Side-chain swaps in an antibody Fv modelled against a KTSC domain containing protein

The target is a KTSC domain containing protein from Pachyviridae, and the sequence may cover just one domain of it.

Target (residues written without a prefix): MNKIEWIPVNSSQIKGIGHDGDLTLYIKFKRKDTVYSYWPIENIQFIEFKDAESIGSYFHQNLKMNKTLVITNESKKNT

Starting Fv (heavy chain H: and light chain L:, each numbered sequentially): VH: QVQLQQSGPGLVKPSGTLSLTCAVSGASVTDLKMWSWVRQSPGRGLEWIGGIHSSEITHYSPSLKSRVTMSVDQPKNQFSLHLTSVTAADTAVYYCARLGSRRDYWGQGTLVTVSS VL: DIQLTQSPSSLSVSVGDRVTITCRASQAISNRFAWYQQKPGKAPKLLLYAVSSLRSGVPSRFSGSGSGTDFTLTISSLQPEDFATYYCQHLGPETFFGGGTKVEIK

Folding the sequences together gives this model.
């Protein structure tokens, strides 16, 4: 697994976010430090997310249950 | 550097199953990427058949989804295509590919002919 | 179900000409929009991604623009190596290609 530069965020649910520099967004949640990946997310959308006034609102409006994305629980993947 | 190497038969009988395999080197199929199959029939353009994510989530072209399956073989670092009930309309050059934002990787192409 | 319609299907042009190829989506789509170049006997090759970004090594005579449903590839001054077929593509869990535009020598 490539190293991800985690950016801490101010959110009730989300601990940090990261992007692999191609098409994969990572979100670390506060509950159990669970990591999910979101594909495909362009780097420009990651910057919009990072710079959003509310990380939680952006997540709920654009990412959570988004059918145009492949969403994977990375904490459940084997090594 | 990432390389995709295709294998599988180039001749399939009508009503049979087309089966192709793509071996990946320079990267792992477990990378968080969509691994795709694309075909190109004579006189037609590129047709995306479907893709399999490294999590084994699949998406198939609506027109082919009833006849298509895809799989990943992690130990062999390979992904595969199966297309059932083939007809002459399935004769095409088949490519495996990793489609990305800044980079794309394509197999060498395999002409598959559906004929008696 | 998204369809991408390219225009024209073919062009007969001369070296030095300005070439414009359009791609129209059946509904508004994201900026994960790409152009591919394909020469006979070869796999397609990524040319532009994210609407207007050139892949490394692609000459600056290629440019892309558009949003929503209408996208354009432009070659400002066609070179001999640019005779090829060009495809638009939208990338997602379901991916779609346009029908192609063959650019031929006049």

All structures and binding effects described here are inferred by computation, and none has been measured.

Step 1. H:G100F, in CDR-H3, is predicted to be deleterious. The glycine lies at the edge of contact with target L23, and with phenylalanine in its place the model cannot settle on a reliable complex. A hydrophobic ring might seem a good partner for a leucine, but the loop probably has no room for one here, or depends on backbone angles that glycine adopts most easily. The starting design is kept.

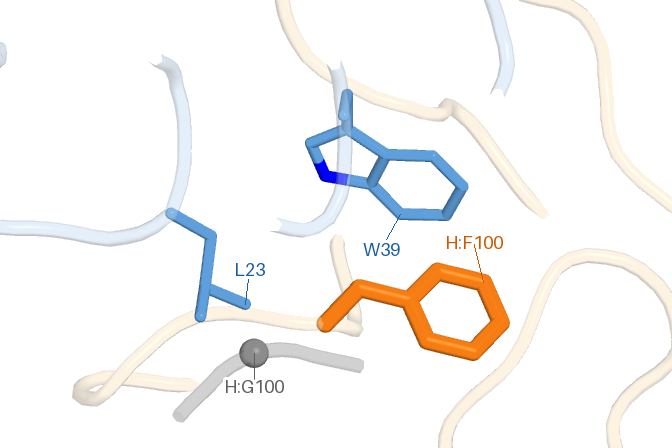
H:G100F near target L23 and W39, with the old side chain in gray, the new one in orange and the target's residues in blue. The close-ups each come from a single predicted structure, whose polar contacts are dashed; the description keeps to bonds found in a majority of the models.

Step 2. With H:M34Y/H:E56G, the modelled interaction gets stronger. In CDR-H1, the tyrosine rests against target W39 as the methionine did, now offering an aromatic partner to the indole ring. H:56, in CDR-H2, makes no lasting contact as either glutamate or glycine. Elsewhere, H:K33 gains a salt bridge to E74 and L:P93 meets W39, while H:L32 loses its backbone hydrogen bond to T24 and its packing against T24 and Y26. Because the swaps come together, neither can be credited alone. Both are carried forward.

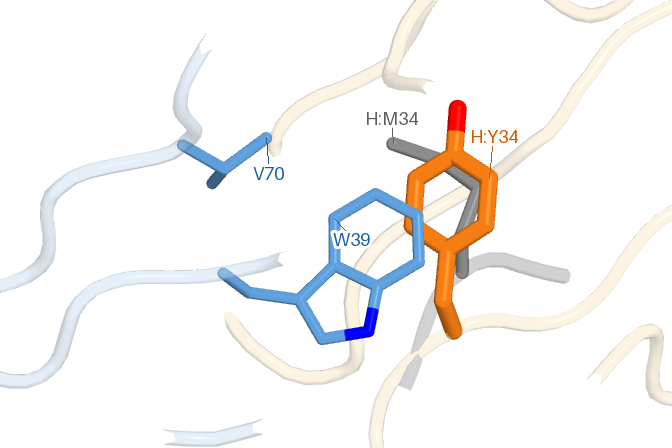
H:M34Y, shown with target W39 and V70.

Step 3. L:N31F scores above the best design so far. The asparagine in CDR-L1 only grazes E42, whereas the phenylalanine lies across E42 and the helical residues I44, Q45 and E48. Although this patch is largely polar, the isoleucine and the methylene groups of its neighbours offer a surface that a flat ring can cover, which probably accounts for the gain. Nearby, L:A50 comes into contact with E42, and L:R32 gives up its packing there while gaining hydrogen bonds to T68. The phenylalanine is retained.

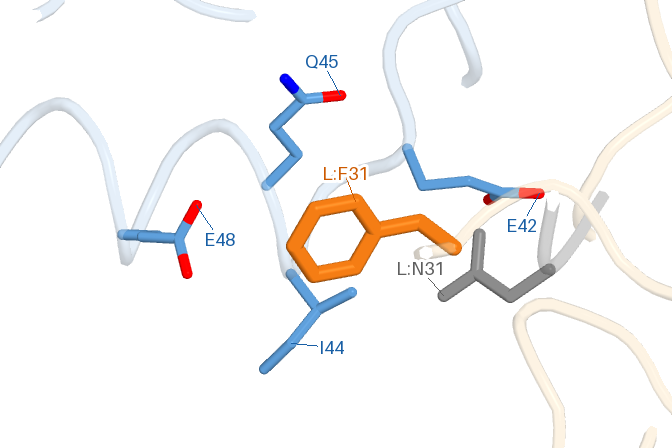
L:N31F beside target E42, I44, Q45 and E48.

Step 4. H:I57L is predicted to be neutral. The isoleucine in CDR-H2 brushes V70, on a target strand, and the leucine sits more fully against it. The two side chains have the same size and similar hydrophobicity, so moving the branch point seems to change too little to matter. The design keeps H:I57.

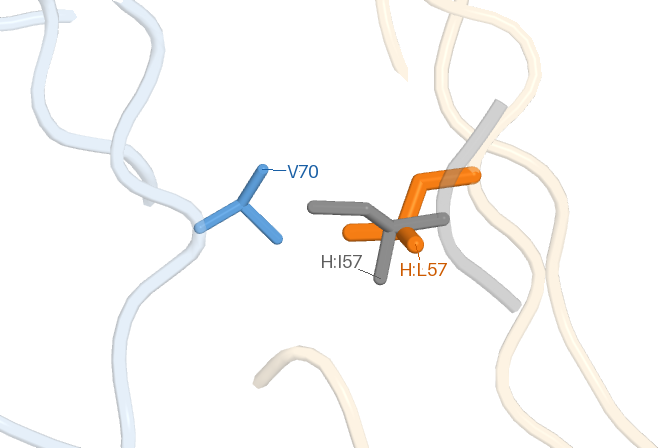
H:I57L next to target V70.

Step 5. H:S55F scores about level with the best design so far. The serine, also in CDR-H2, makes only glancing contact with V70 and T72, and the phenylalanine finds no consistent partner. Elsewhere, H:K33 is no longer close to the like charge of K77, and L:P93 loses its contact with P40. The position appears to be at the rim of the interface, where a large ring can be accommodated without contributing. The swap is not adopted.

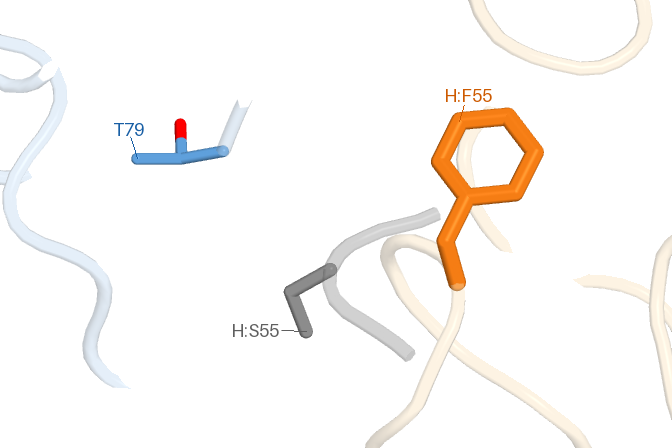
H:S55F and target T79, with the previous binder superposed on the new pose.

Step 6. H:S101K makes the design much less likely to bind, by the model. The serine in CDR-H3 lies against L23 and forms a hydrogen bond with E42, but the lysine variant yields no dependable binding arrangement. With acidic D22 and E42 in this region, a positive charge looks attractive on paper. The likely obstacle is that the loop runs too close to the target to fit a long side chain. The serine stays.

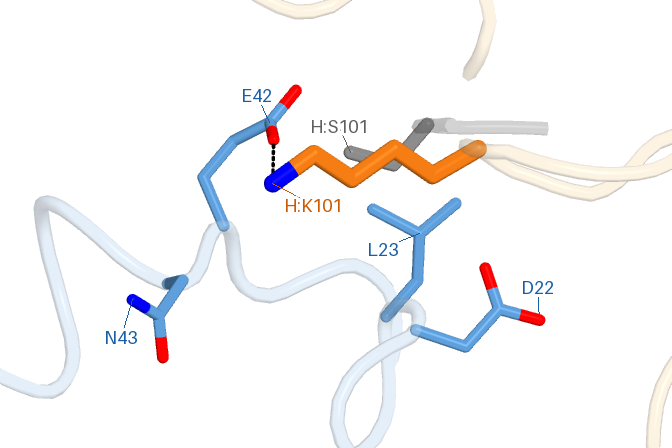
H:S101K among target D22, L23, E42 and N43.

Step 7. L:R32N is predicted to be beneficial. The arginine in CDR-L1 contacts P40 and forms hydrogen bonds to the backbone and side chain of T68, whereas the asparagine keeps only the P40 contact. L:L91 also loses L23, L:P93 loses W39, and H:K33 is relieved of its closeness to K77. These mostly lost contacts do not readily explain the gain. A compact, neutral amide may simply cost less to hold against this loop than a long, charged side chain. L:N32 becomes part of the best design so far.

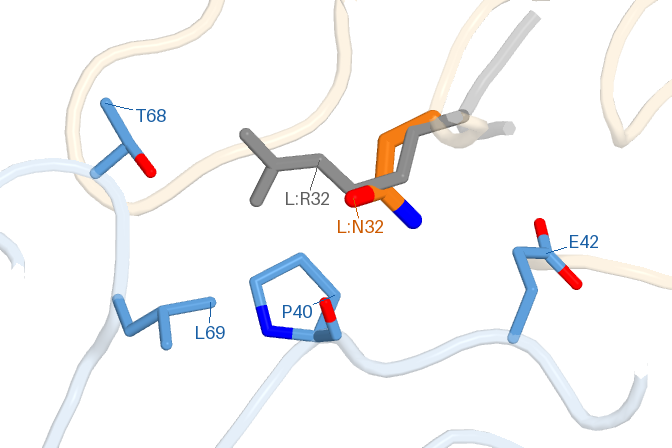
L:R32N with target P40, E42, T68 and L69.

Step 8. L:L91P scores far below the best design so far. The leucine in CDR-L3 sits against W39 and P40, while the proline leaves W39 and only skims P40 and E42. Around it, L:P93 picks up P40, and H:K33 loses a hydrogen bond to Y26, forms a salt bridge with E74 and again approaches K77. Proline probably lacks the reach to cover this hydrophobic patch, and its constrained backbone may also distort the loop. The leucine is kept.

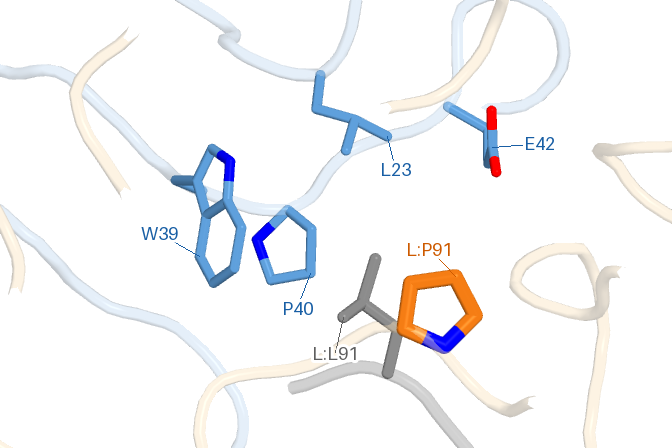
L:L91P facing target L23, W39, P40 and E42.

Step 9. With L:F31S, the modelled interaction gets weaker. The ring's coverage of E42, I44, Q45 and E48 shrinks to a marginal contact between the serine and E42, much like that of the original asparagine. Together with step 3, this suggests that the position needs a broad nonpolar face able to reach the helix, which neither small polar residue provides. L:F31 remains.

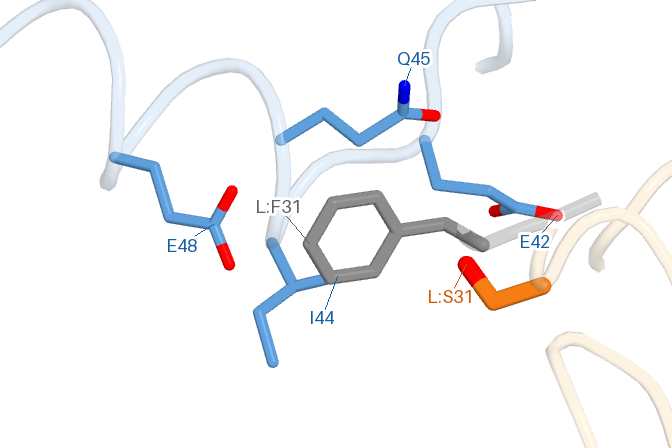
L:F31S alongside target E42, I44, Q45 and E48.

Step 10. H:S55N leaves the modelled interaction essentially unchanged. In the current complex the serine is just within reach of T72 and K77, and the asparagine forms a hydrogen bond to T72. At an exposed rim, such a bond may do little more than replace one with water. Serine, phenylalanine and asparagine thus perform about equally here, and the serine is left in place.

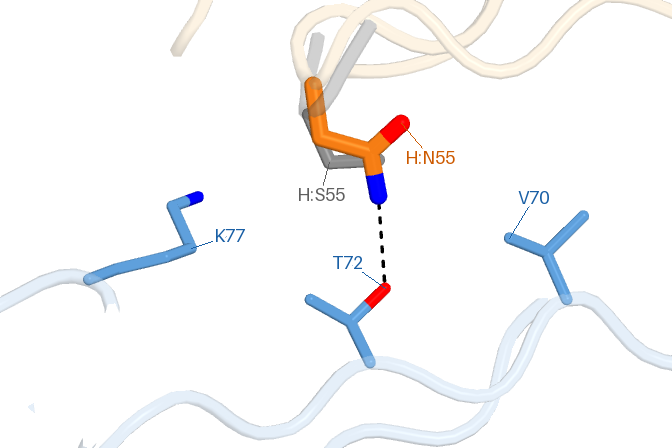
H:S55N near target V70, T72 and K77.

Step 11. H:G100I is predicted to be strongly deleterious. The glycine has only its faint contact with L23, yet replacing it again leaves the model unable to place the Fv with confidence. Both an aromatic and a branched aliphatic side chain now fare poorly at this point in CDR-H3. The value of glycine therefore seems to lie in the space or backbone freedom it allows, and it is retained.

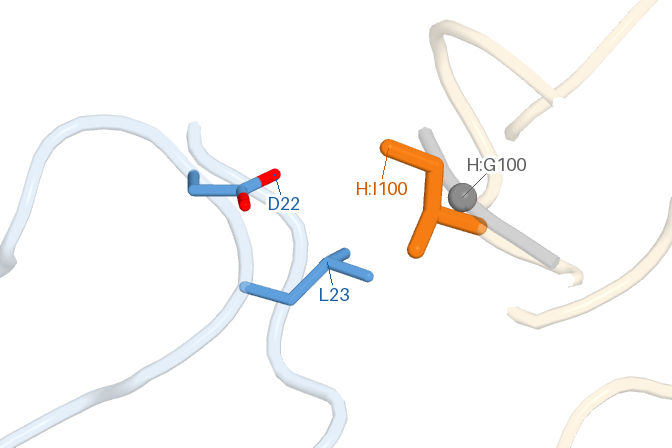
H:G100I beside target D22 and L23.

Step 12. By the model, H:S101G makes the design more likely to bind. The serine's packing against L23 and its hydrogen bond to E42 give way to slight contact with both residues, so direct contacts do not account for the improvement. In line with the lysine result in step 6, the site may be cramped, and removing the side chain may let CDR-H3 settle more easily against the target loops. The swap is carried forward, giving adjacent glycines at H:100 and H:101.

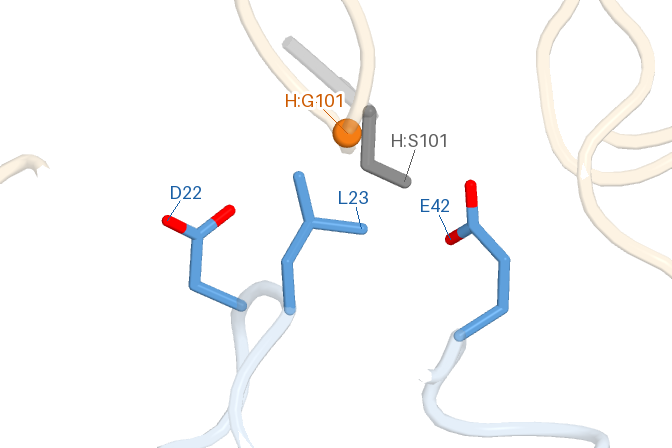
H:S101G with target D22, L23 and E42.

Step 13. H:H53Y scores far below the best design so far. The histidine in CDR-H2 rests on V70, and the tyrosine keeps that contact while extending to W39. The added contact gives no hint of so large a loss. One possibility is that the longer ring crowds the surface of W39, which H:K33, H:Y34 and L:L91 already share. The histidine stays.

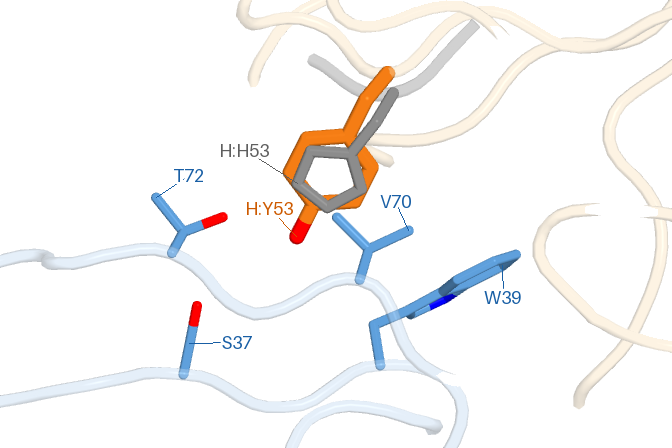
H:H53Y against target S37, W39, V70 and T72.

Step 14. L:L91F is predicted to be neutral. In the current complex the leucine touches L23, W39 and P40, and the phenylalanine covers the same residues. H:K33 gains a salt bridge to D20, the H:G101 backbone forms a hydrogen bond with E42, and L:P93 reaches W39, but H:H53 loses V70. Set beside the proline in step 8, this suggests that the patch needs a sizeable hydrophobic side chain and accepts either an aliphatic or an aromatic one. The design continues with leucine.

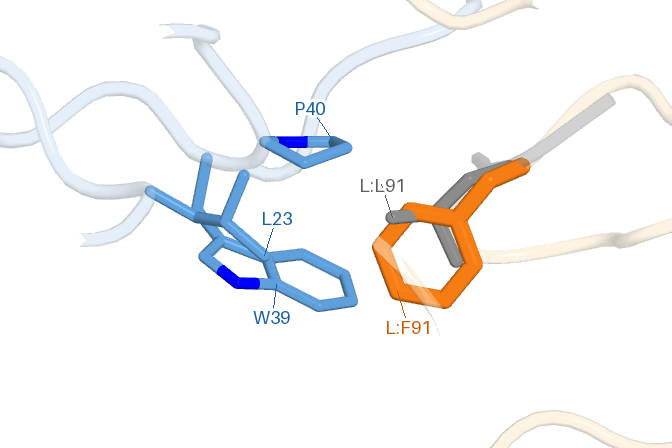
L:L91F over target L23, W39 and P40.

Step 15. The modelled interaction gets weaker with H:K33Y. The lysine in CDR-H1 lies along T24 and W39, and the tyrosine exchanges this packing for a hydrogen bond to Y26. A flexible chain probably follows these strands better than a rigid ring. The swap also removes a positive charge near D20, D22 and E74, each of which pairs with the lysine in some of the modelled complexes. H:K33 is kept.

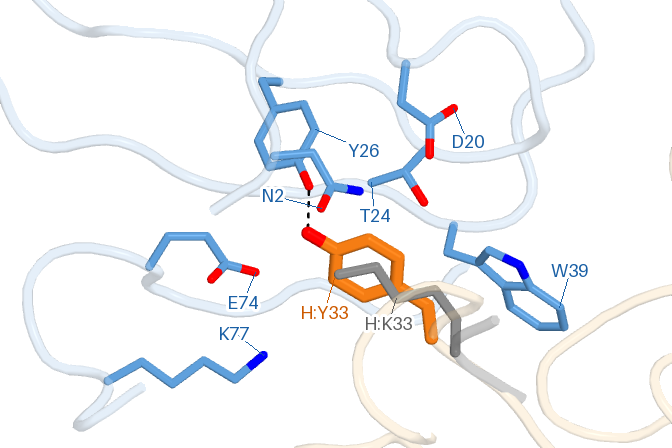
H:K33Y surrounded by target N2, D20, T24, Y26, W39, E74 and K77.

Step 16. H:L99Y is predicted to be deleterious. Leucine and tyrosine alike make only marginal contact with L23 from this CDR-H3 position, and the variant even gains a hydrogen bond from the H:G101 backbone to E42. The contacts leave the loss unexplained, although the leucine may help to support the loop from within the Fv. The swap is dropped.

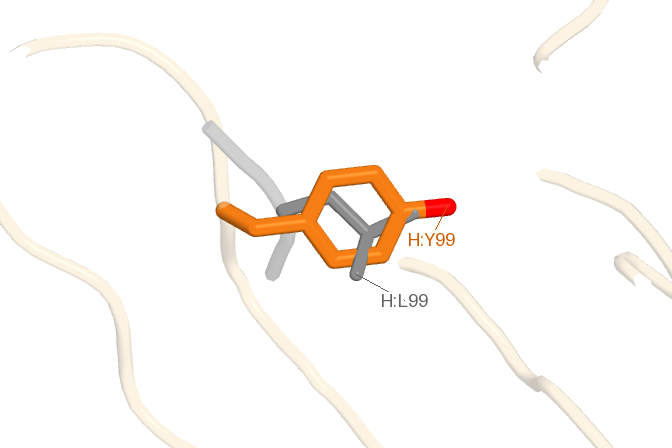
H:L99Y, with no target residue near enough to be drawn.

Step 17. L:N32Y leaves the design far less likely to bind, by the model. The asparagine sits against P40 and now also forms a hydrogen bond to its backbone, whereas the tyrosine variant has no convincingly modelled complex. Arginine was accommodated here earlier, so length alone is unlikely to be the problem. A wide, rigid ring probably cannot bend away from the target loop as arginine can, and the swap also removes the amide that bonds to it. The asparagine remains.

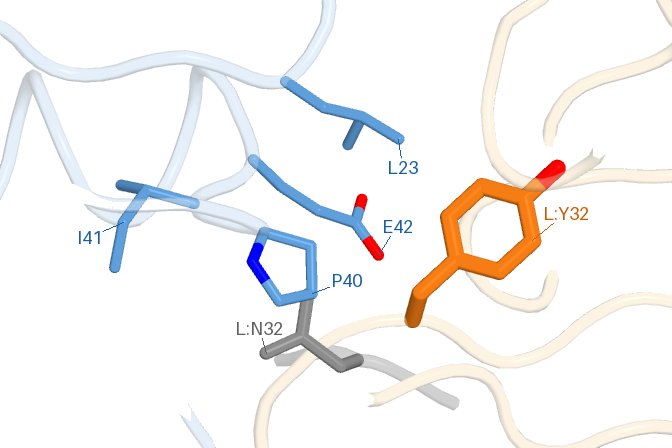
L:N32Y near target L23, P40, I41 and E42.

Step 18. H:G101Y scores far below the best design so far. The glycine lies lightly against L23 and E42, and with tyrosine the position of the Fv on the target becomes uncertain. At this site glycine is favored over serine, while lysine and tyrosine both fare very poorly, a pattern consistent with a tight limit on size. The glycine is kept.

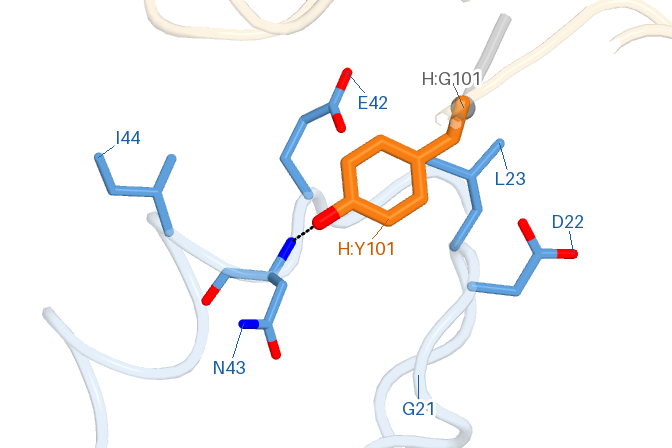
H:G101Y among target G21, D22, L23, E42, N43 and I44.

The best design overall is the one reached at step 12, carrying H:M34Y/H:E56G/H:S101G/L:N31F/L:R32N. It scores far above the starting design in the model, although confidence in its predicted interface is only moderate.

Final Fv: VH: QVQLQQSGPGLVKPSGTLSLTCAVSGASVTDLKYWSWVRQSPGRGLEWIGGIHSSGITHYSPSLKSRVTMSVDQPKNQFSLHLTSVTAADTAVYYCARLGGRRDYWGQGTLVTVSS VL: DIQLTQSPSSLSVSVGDRVTITCRASQAISFNFAWYQQKPGKAPKLLLYAVSSLRSGVPSRFSGSGSGTDFTLTISSLQPEDFATYYCQHLGPETFFGGGTKVEIK

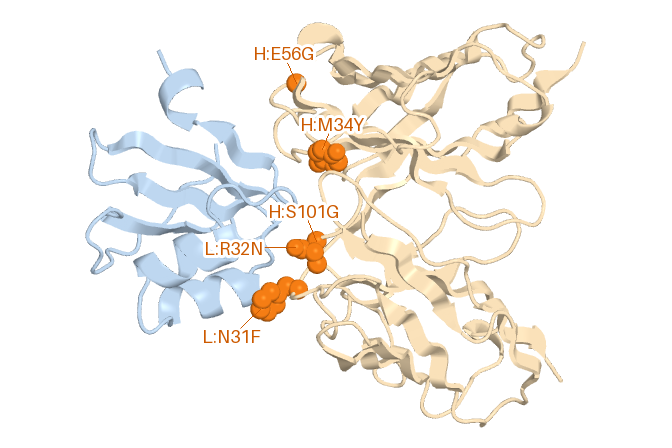
The final complex, with the target in pale blue, the binder in pale orange and the side chains that differ from the start as orange spheres.

On this target, the predictions favor a binder that covers the hydrophobic surface of L23, W39 and P40. A leucine or phenylalanine at L:91 suits it, with the flexible H:K33 and with H:Y34 alongside W39, though the tyrosine is only tested together with H:E56G. A broad ring at L:31 is favored over E42, I44, Q45 and E48, and a compact amide at L:32 against P40. H:H53 rests on V70, L:P93 on T68, L69 and V70, and L:A50 on E42. H:R98 forms a salt bridge with D22 and H:R102 a hydrogen bond to the G21 backbone, but the arginines, proline and alanine are never varied.

Where CDR-H3 passes L23 and E42, the predictions favor glycine at both H:100 and H:101, and bulky side chains there are best avoided. They also disfavor proline at L:91, small polar residues at L:31, and tyrosine at L:32, H:33, H:53 and H:99. The swaps tried at H:55 and H:57 make little difference. Overall, the model favors added bulk where it covers open target surface, as at L:31, and small side chains where the loops appear to fit closely.